# Side-chain changes in a minibinder against a DUF6876 protein

A loop tryptophan stands out at the binding site of the target, a DUF6876 domain-containing protein from Rhodospirillales. The binder is an 83-residue minibinder with three helices and a long C-terminal loop. All structures and binding effects described here come from computation, and none has been measured experimentally.

Target sequence, possibly a single domain of the protein: MPDTQRASADELRATIEQALAQHSGSLERFRHWAKRIIYTPGVADMAEICCAYWLIDLVASHQVNPSVRAEEFQVWTLTVAADRTALAVGDDGNGHGVARQVIEFTDFPLNEIKLYLDQGTLMLPGEY

Starting binder: MKKESEIIKEMRKLAKRRYKLGKELIKKGKVSKKEAEKFKEEVDKLLEKYLKNDEELIDKFLKILRKSSKYPVRDKFLSELSQ

The two are predicted to dock like this:
Amino acid sequence: MPDTQRASADELRATIEQALAQHSGSLERFRHWAKRIIYTPGVADMAEICCAYWLIDLVASHQVNPSVRAEEFQVWTLTVAADRTALAVGDDGNGHGVARQVIEFTDFPLNEIKLYLDQGTLMLPGEY
Amino acid sequence: MKKESEIIKEMRKLAKRRYKLGKELIKKGKVSKKEAEKFKEEVDKLLEKYLKNDEELIDKFLKILRKSSKYPVRDKFLSELSQ
Repeated sequence: MPDTQRASADELRATIEQALAQHSGSLERFRHWAKRIIYTPGVADMAEICCAYWLIDLVASHQVNPSVRAEEFQVWTLTVAADRTALAVGDDGNGHGVARQVIEFTDFPLNEIKLYLDQGTLMLPGEY
Repeated sequence: MKKESEIIKEMRKLAKRRYKLGKELIKKGKVSKKEAEKFKEEVDKLLEKYLKNDEELIDKFLKILRKSSKYPVRDKFLSELSQ
């Protein structure tokens, strides 16, 4: 019998990815409540659609570490495993990891997402 | 006067509530709007009363929230505090 729930999850992911791909850049910025970073409308849209405001908080929280904050360009990758565990990794854009955080459970709807932190501004790759 | 140890205790209390709200949301698919708004109001009070002038306390609150993020809270209300 077909797996209707798997097909629906794949369709949801494709829909989300399409919506996020529409963001190509803008001048509007939102300030994170802890003031370590700002973020773009694309990131705000991602957080709304994915119910993932915690991911913005996660990136901001790692900027408290001076050695992480010193990297002016960071690529943040969230990877979600089949068992709903996840790993967030911050790197310098050259494959050198500067931070990582294990997440024991998430309902994040995508299997992976990348965000760029460029001079304290968090954005979708299409907004770079 | 309320000193740093009492403020940190309040931070941990709020982080525990965020963790429980996130756990309920994941398990039940929803959380009470009333409880989410109450949590937001208490965070707003903490920020306004103690943290707005103290970047080190803000950093400590971020660290405390990060440690409690084993079950991330799906919520929109913390992003509104950044405005």

Each candidate is built from the running best and compared with it. Changes always refer to binder residues.

## Around the tryptophan

The first candidate, F61I+L65F, alters two helix 3 residues that both rest against target W33. Predicted affinity decreases sharply. No reliable binding pose emerges, so the new contacts are unknown. The fit around the tryptophan may depend on side-chain shape as well as hydrophobicity, but the two changes cannot be separated.

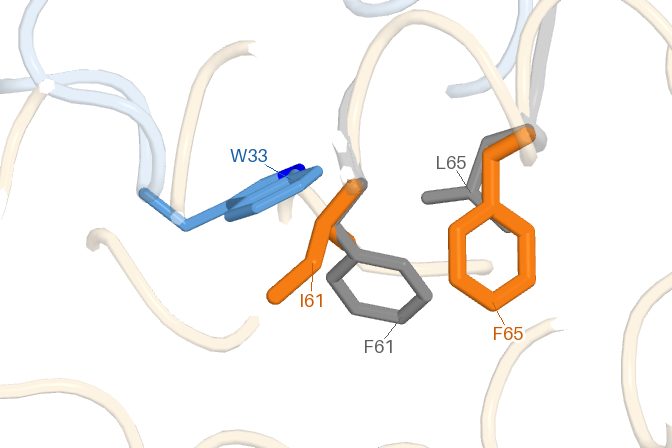
F61I+L65F beside target W33, with old side chains in gray, new ones in orange and target residues in blue. Only one of the repeated predictions is pictured each time, with dashes for its possible hydrogen bonds; the text goes by what most predictions agree on, which may be fewer bonds.

L47Y replaces a helix 2 leucine that also touches target W33. Computed binding goes up, and this candidate becomes the running best. The tyrosine keeps the packing and adds a hydrogen bond to the W33 backbone, while binder L78 also comes against the tryptophan. Tyrosine probably suits this spot because it pairs a nonpolar ring with a hydroxyl that can reach the target's main chain.

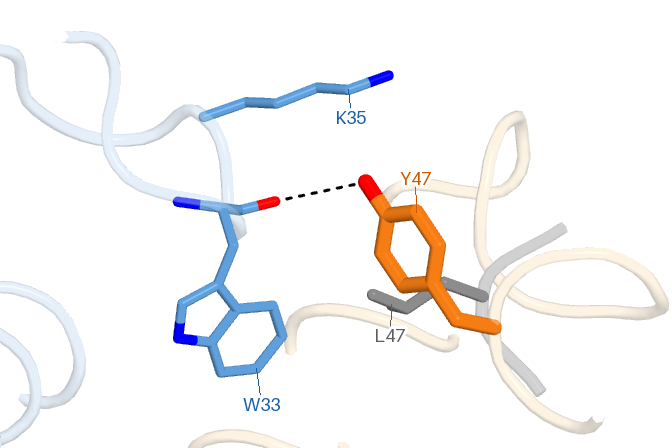
L47Y with target W33 and K35.

## The C-terminal loop and its partners on helix 3

In L65M+R74Q, the leucine being replaced lies against target W33, and the loop arginine touches target C51 and forms a salt bridge with D107. The pair is predicted to be harmful. M65 has no stable contact, and Q74 retains only C51. Binder S69 and S79 gain hydrogen bonds, but binder R18 loses its salt bridge to target D57. Lost tryptophan packing may contribute, though neither change is isolated.

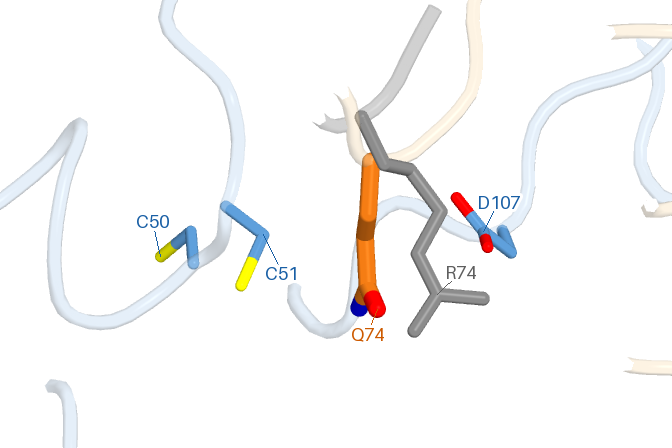
R74Q with target C50, C51 and D107.

R74H+L81Y exchanges the same arginine along with a loop leucine that contacts target W33. This candidate is expected to be a weaker binder. H74 touches only target C51, and Y81 merely grazes W33. The larger ring may fit poorly where leucine sat, although the histidine could share responsibility.

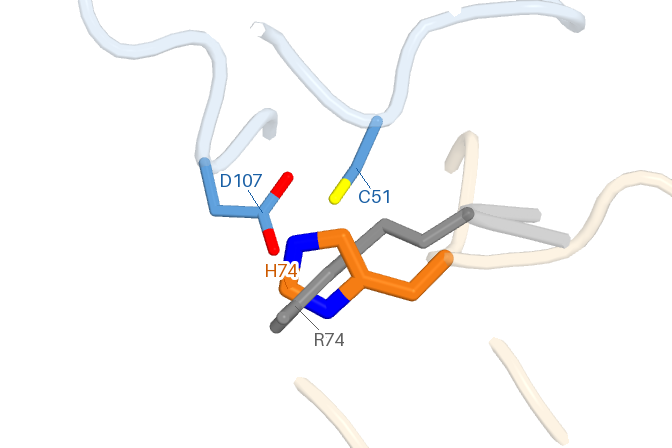
R74H with target C51 and D107.

I58L+P72A changes a helix 3 isoleucine lying against target A34 and a loop proline resting on target W54 and I103. Predicted affinity increases, and both changes are carried forward. L58 spreads across target W33, A34 and K35. A72 keeps the proline's packing and gains backbone hydrogen bonds involving target F105, T106 and D107. Binder V73 now meets F105 and D107, and R74 adds a backbone hydrogen bond to D107.

Unlike proline, alanine has a backbone NH and greater freedom to rotate, which plausibly lets the two loops align. The broader packing of L58 could matter as well.

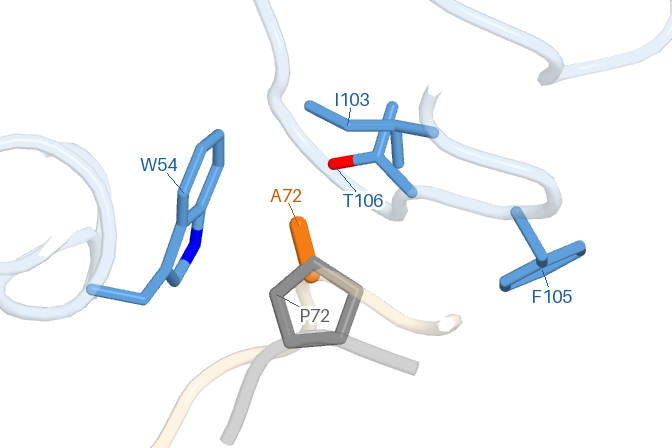
P72A with target W54, I103, F105 and T106.

V73W+R74S replaces that valine, seated on target F105 and D107, and the arginine bound to target C51 and D107. Computed binding goes down. W73 only brushes target C51, W54 and D107, while S74 keeps C51 and the backbone hydrogen bond without the salt bridge. Binder E55 also loses its salt bridge to target R36. One reading is that tryptophan cannot settle into the valine's place.

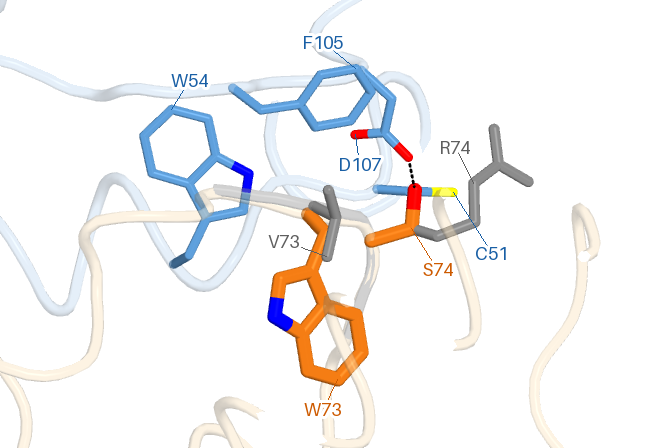
V73W+R74S with target C51, W54, F105 and D107.

D59V+V73T revisits the valine and removes a helix 3 aspartate that pairs with target R36 and touches V64. The combination is predicted to be very harmful. V59 keeps V64 but cannot form the salt bridge, and T73 makes only faint contacts. Binder Y47 loses its hydrogen bond too. Removing the acid and putting a hydroxyl into the valine's packing site are both plausible costs.

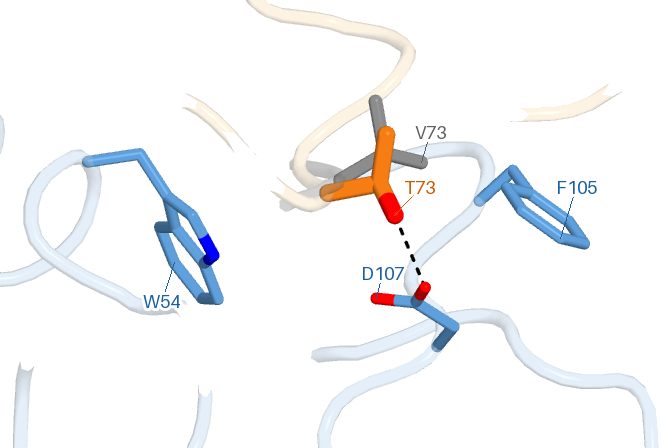
V73T with target W54, F105 and D107.

## Helix 3 and the neighboring charged residues

R66L replaces a helix 3 arginine that hydrogen-bonds to the backbone of target S61 and packs against S61, H62 and Q101. Predicted affinity decreases greatly. Leucine still touches S61 and H62, but the hydrogen bond and the Q101 contact disappear. This polar patch appears to need arginine's reach and hydrogen-bond donors.

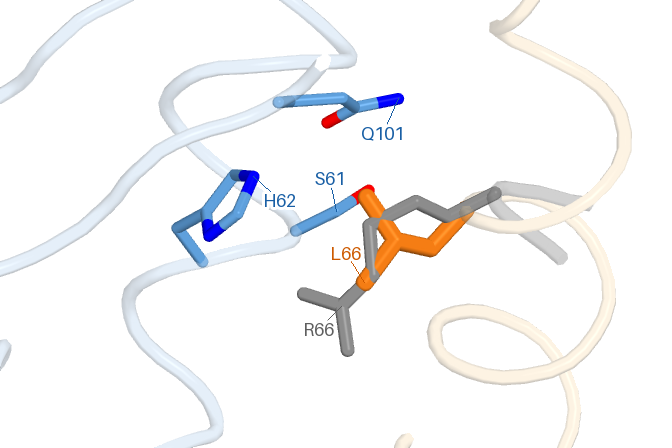
R66L with target S61, H62 and Q101.

D59H+L65F changes the aspartate paired with target R36 and the leucine beside target W33. The result is expected to be a much weaker binder. Its placement on the target is too uncertain to assign contacts. Histidine lacks the negative charge that complements R36, and phenylalanine may crowd W33, but these remain conjectures.

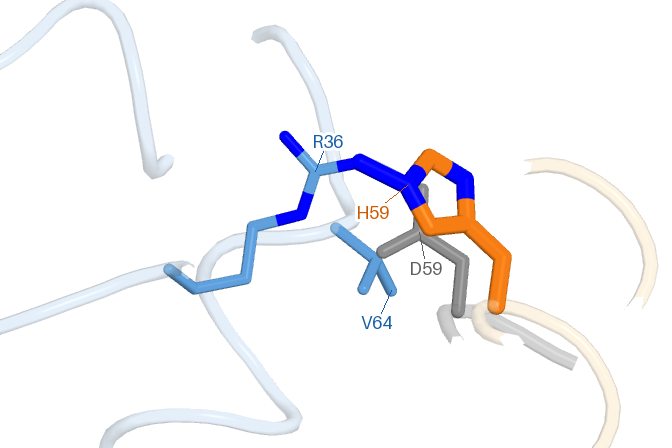
D59H with target R36 and V64.

R74A, on its own, trims the loop arginine that touches target C51 and holds D107 through a salt bridge and a backbone hydrogen bond. The change is predicted to be harmless, with no clear benefit, so the running best keeps arginine. Alanine preserves C51 and the backbone bond. The salt bridge therefore seems dispensable here, which casts suspicion on the partner changes in earlier candidates that altered R74.

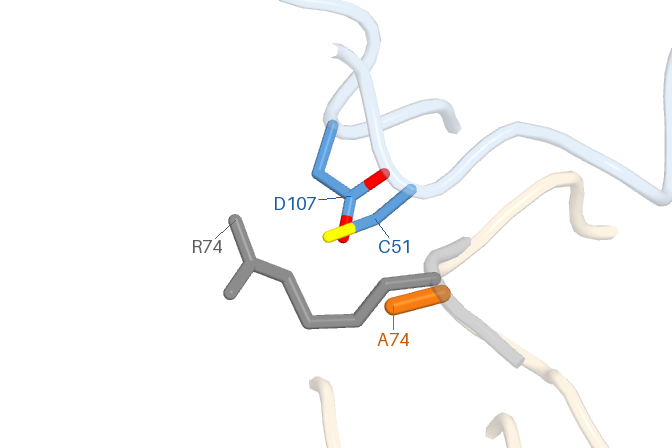
R74A with target C51 and D107.

L62F enlarges a helix 3 leucine surrounded by target W33, A34, A60, S61 and V64. Computed binding goes down steeply. The ring reaches target H32 but leaves A60. Despite some new contacts nearby, binder Y47 and K52 lose their hydrogen bonds to target W33 and K35, and binder L58 comes off W33. The extra bulk probably disturbs the close fit around the tryptophan loop.

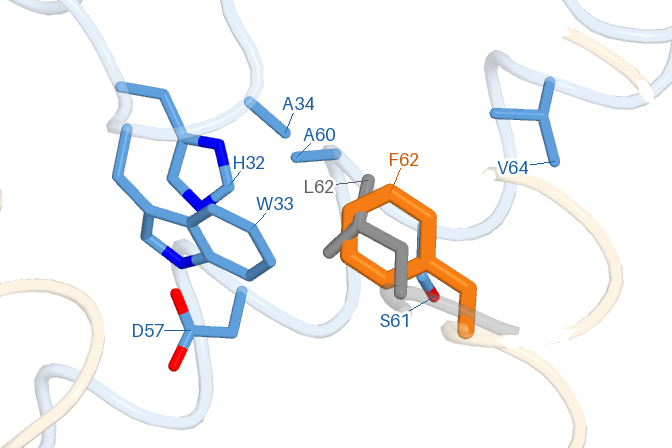
L62F amid target H32, W33, A34, D57, A60, S61 and V64.

R18Q+L65F alters a helix 1 arginine paired with target D57, together with the leucine on target W33. Predicted affinity decreases. Neither new residue holds a lasting contact with the target, so either loss could be responsible. Every candidate so far that replaces L65 fares worse, although always with another change present.

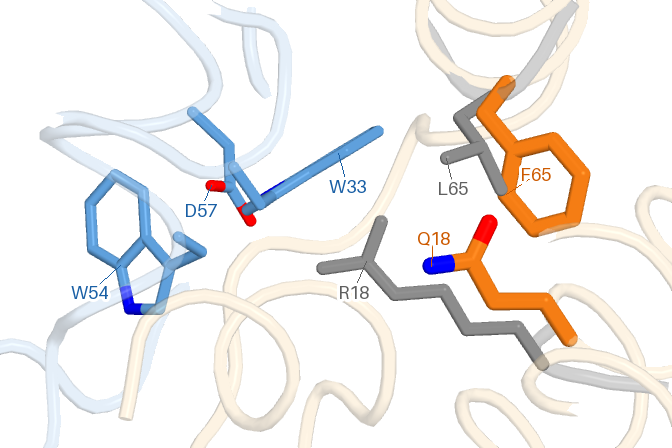
R18Q+L65F with target W33, W54 and D57.

## The edges of the interface

K76R swaps a loop lysine that forms a salt bridge with target E48 and leans on Y53. Computed binding is essentially unchanged, and lysine stays. Arginine keeps the salt bridge without the Y53 contact, suggesting that either positive side chain serves.

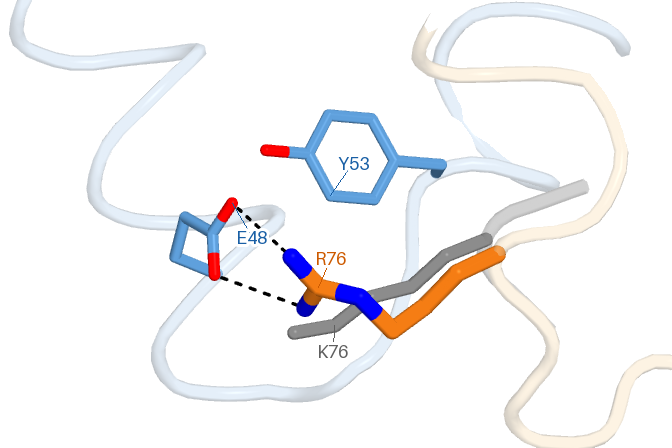
K76R with target E48 and Y53.

K63L+S79E changes a helix 3 lysine touching target V64 and a loop serine touching target Y53. This pair is predicted to be helpful and joins the running best. Both new residues keep the same partners. Binder R66 gains a further hydrogen bond to target S61, while binder L62 loses contact with V64. Leucine is a natural nonpolar match for valine, but the contacts do not establish which change helps.

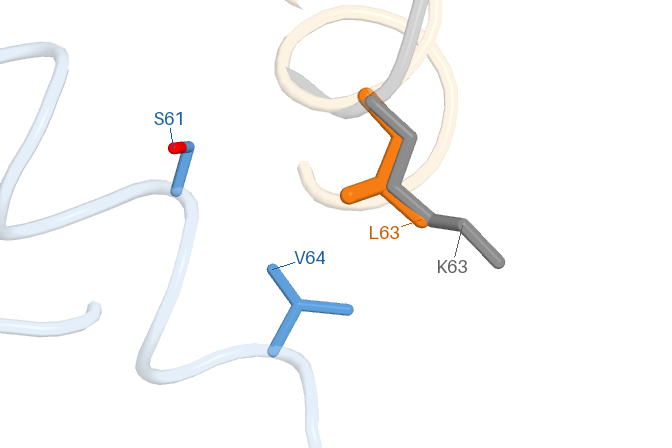
K63L with target S61 and V64.

S68Y replaces a helix 3 serine that has no regular contact with the target. The candidate is expected to be a weaker binder. Tyrosine finds no partner either, and the binder shifts. Binder Y47 leaves target W33 as binder R18 and F39 move onto it, and binder I26 trades target F105 for C51. The contacts do not explain why the shift occurs.

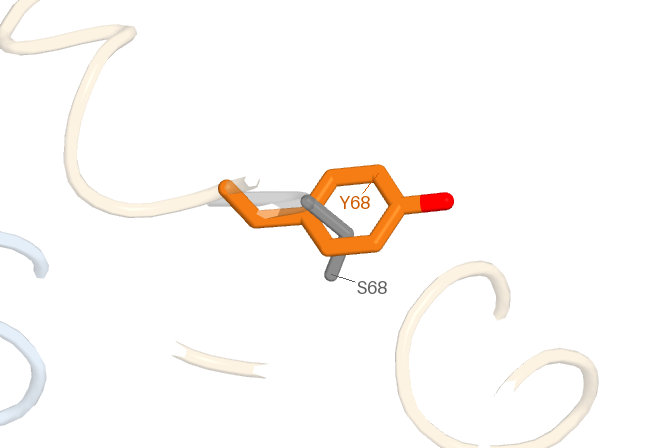
S68Y, with the old binder superimposed on the new pose and no target residue near enough to draw.

## The arginines of helix 3 and the loop

R74A is now made in the updated running best, where the arginine again contacts target C51 and D107. Predicted affinity stays about level, and the change is not kept. Alanine gives up the salt bridge and packing with D107 but retains C51 and the backbone hydrogen bond, again suggesting that the charge adds little.

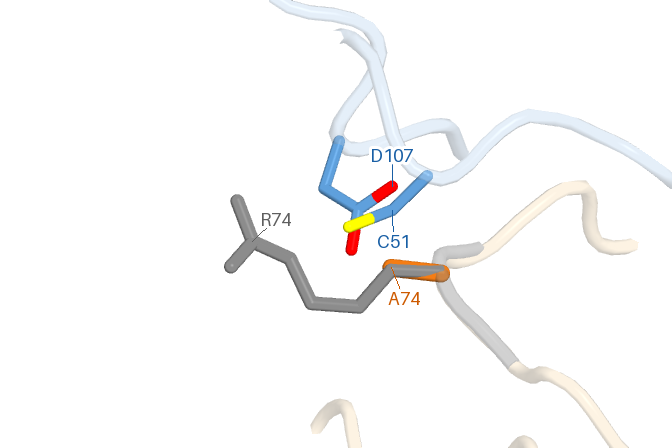
R74A in the updated binder, with target C51 and D107.

R66L+R74A combines that change with replacement of the helix 3 arginine, which now hydrogen-bonds to target S61 and H62 and touches Q101. Computed binding goes down markedly. L66 only packs against S61, A74 behaves as before, and binder E55 loses its salt bridge to target R36. Since R74A alone is neutral in this background, R66L is the likely cause.

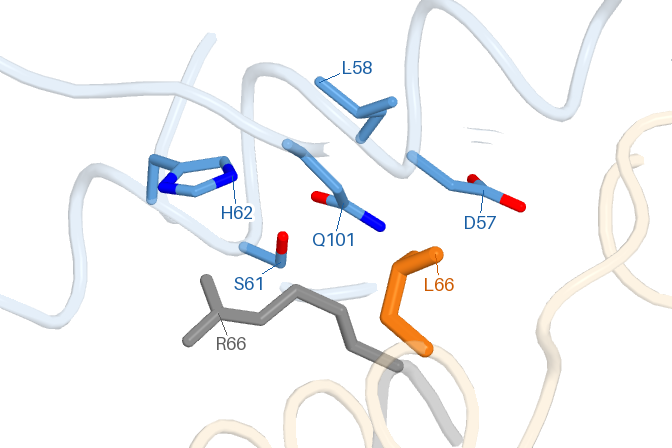
R66L with target D57, L58, S61, H62 and Q101.

## What the target asks of a binder

The best design overall carries L47Y+I58L+K63L+P72A+S79E. It has a confidently modelled interface and is predicted to bind far more strongly than the starting design.

Final binder: MKKESEIIKEMRKLAKRRYKLGKELIKKGKVSKKEAEKFKEEVDKLYEKYLKNDEELLDKFLLILRKSSKYAVRDKFLEELSQ

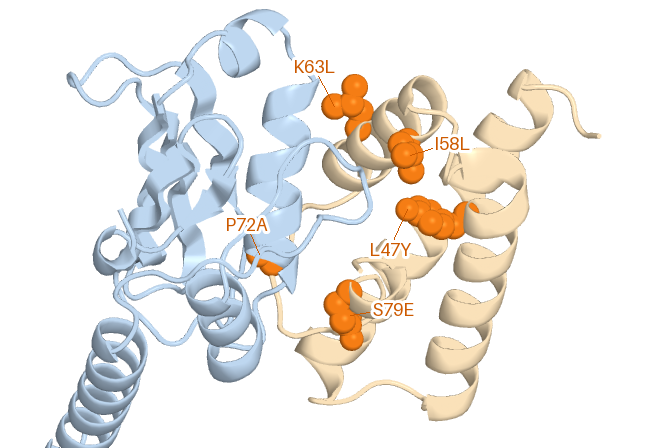
The final complex, with the target in pale blue, the binder in pale orange and side chains that differ from the start as orange spheres.

The predictions favor a closely fitted nonpolar surround for target W33, formed by binder L58, F61, L62 and L65, with Y47 adding a hydrogen bond to its backbone. They favor arginine at binder position 66 for the polar patch at target S61, H62 and Q101. Along target F105 to D107, they favor backbone pairing, with alanine at binder position 72 and valine at 73.

Paired changes give weaker support for an acid at binder position 59 facing target R36, arginine at 18 facing target D57, and leucine at 63 together with glutamate at 79. Binder position 74 tolerates alanine, and 76 accepts lysine or arginine.

The clearest changes to avoid, by these predictions, are L62F and R66L, followed by S68Y. Larger aromatic rings at binder positions 65, 73 and 81 also appear only in candidates with lower predicted affinity, though none is tested alone.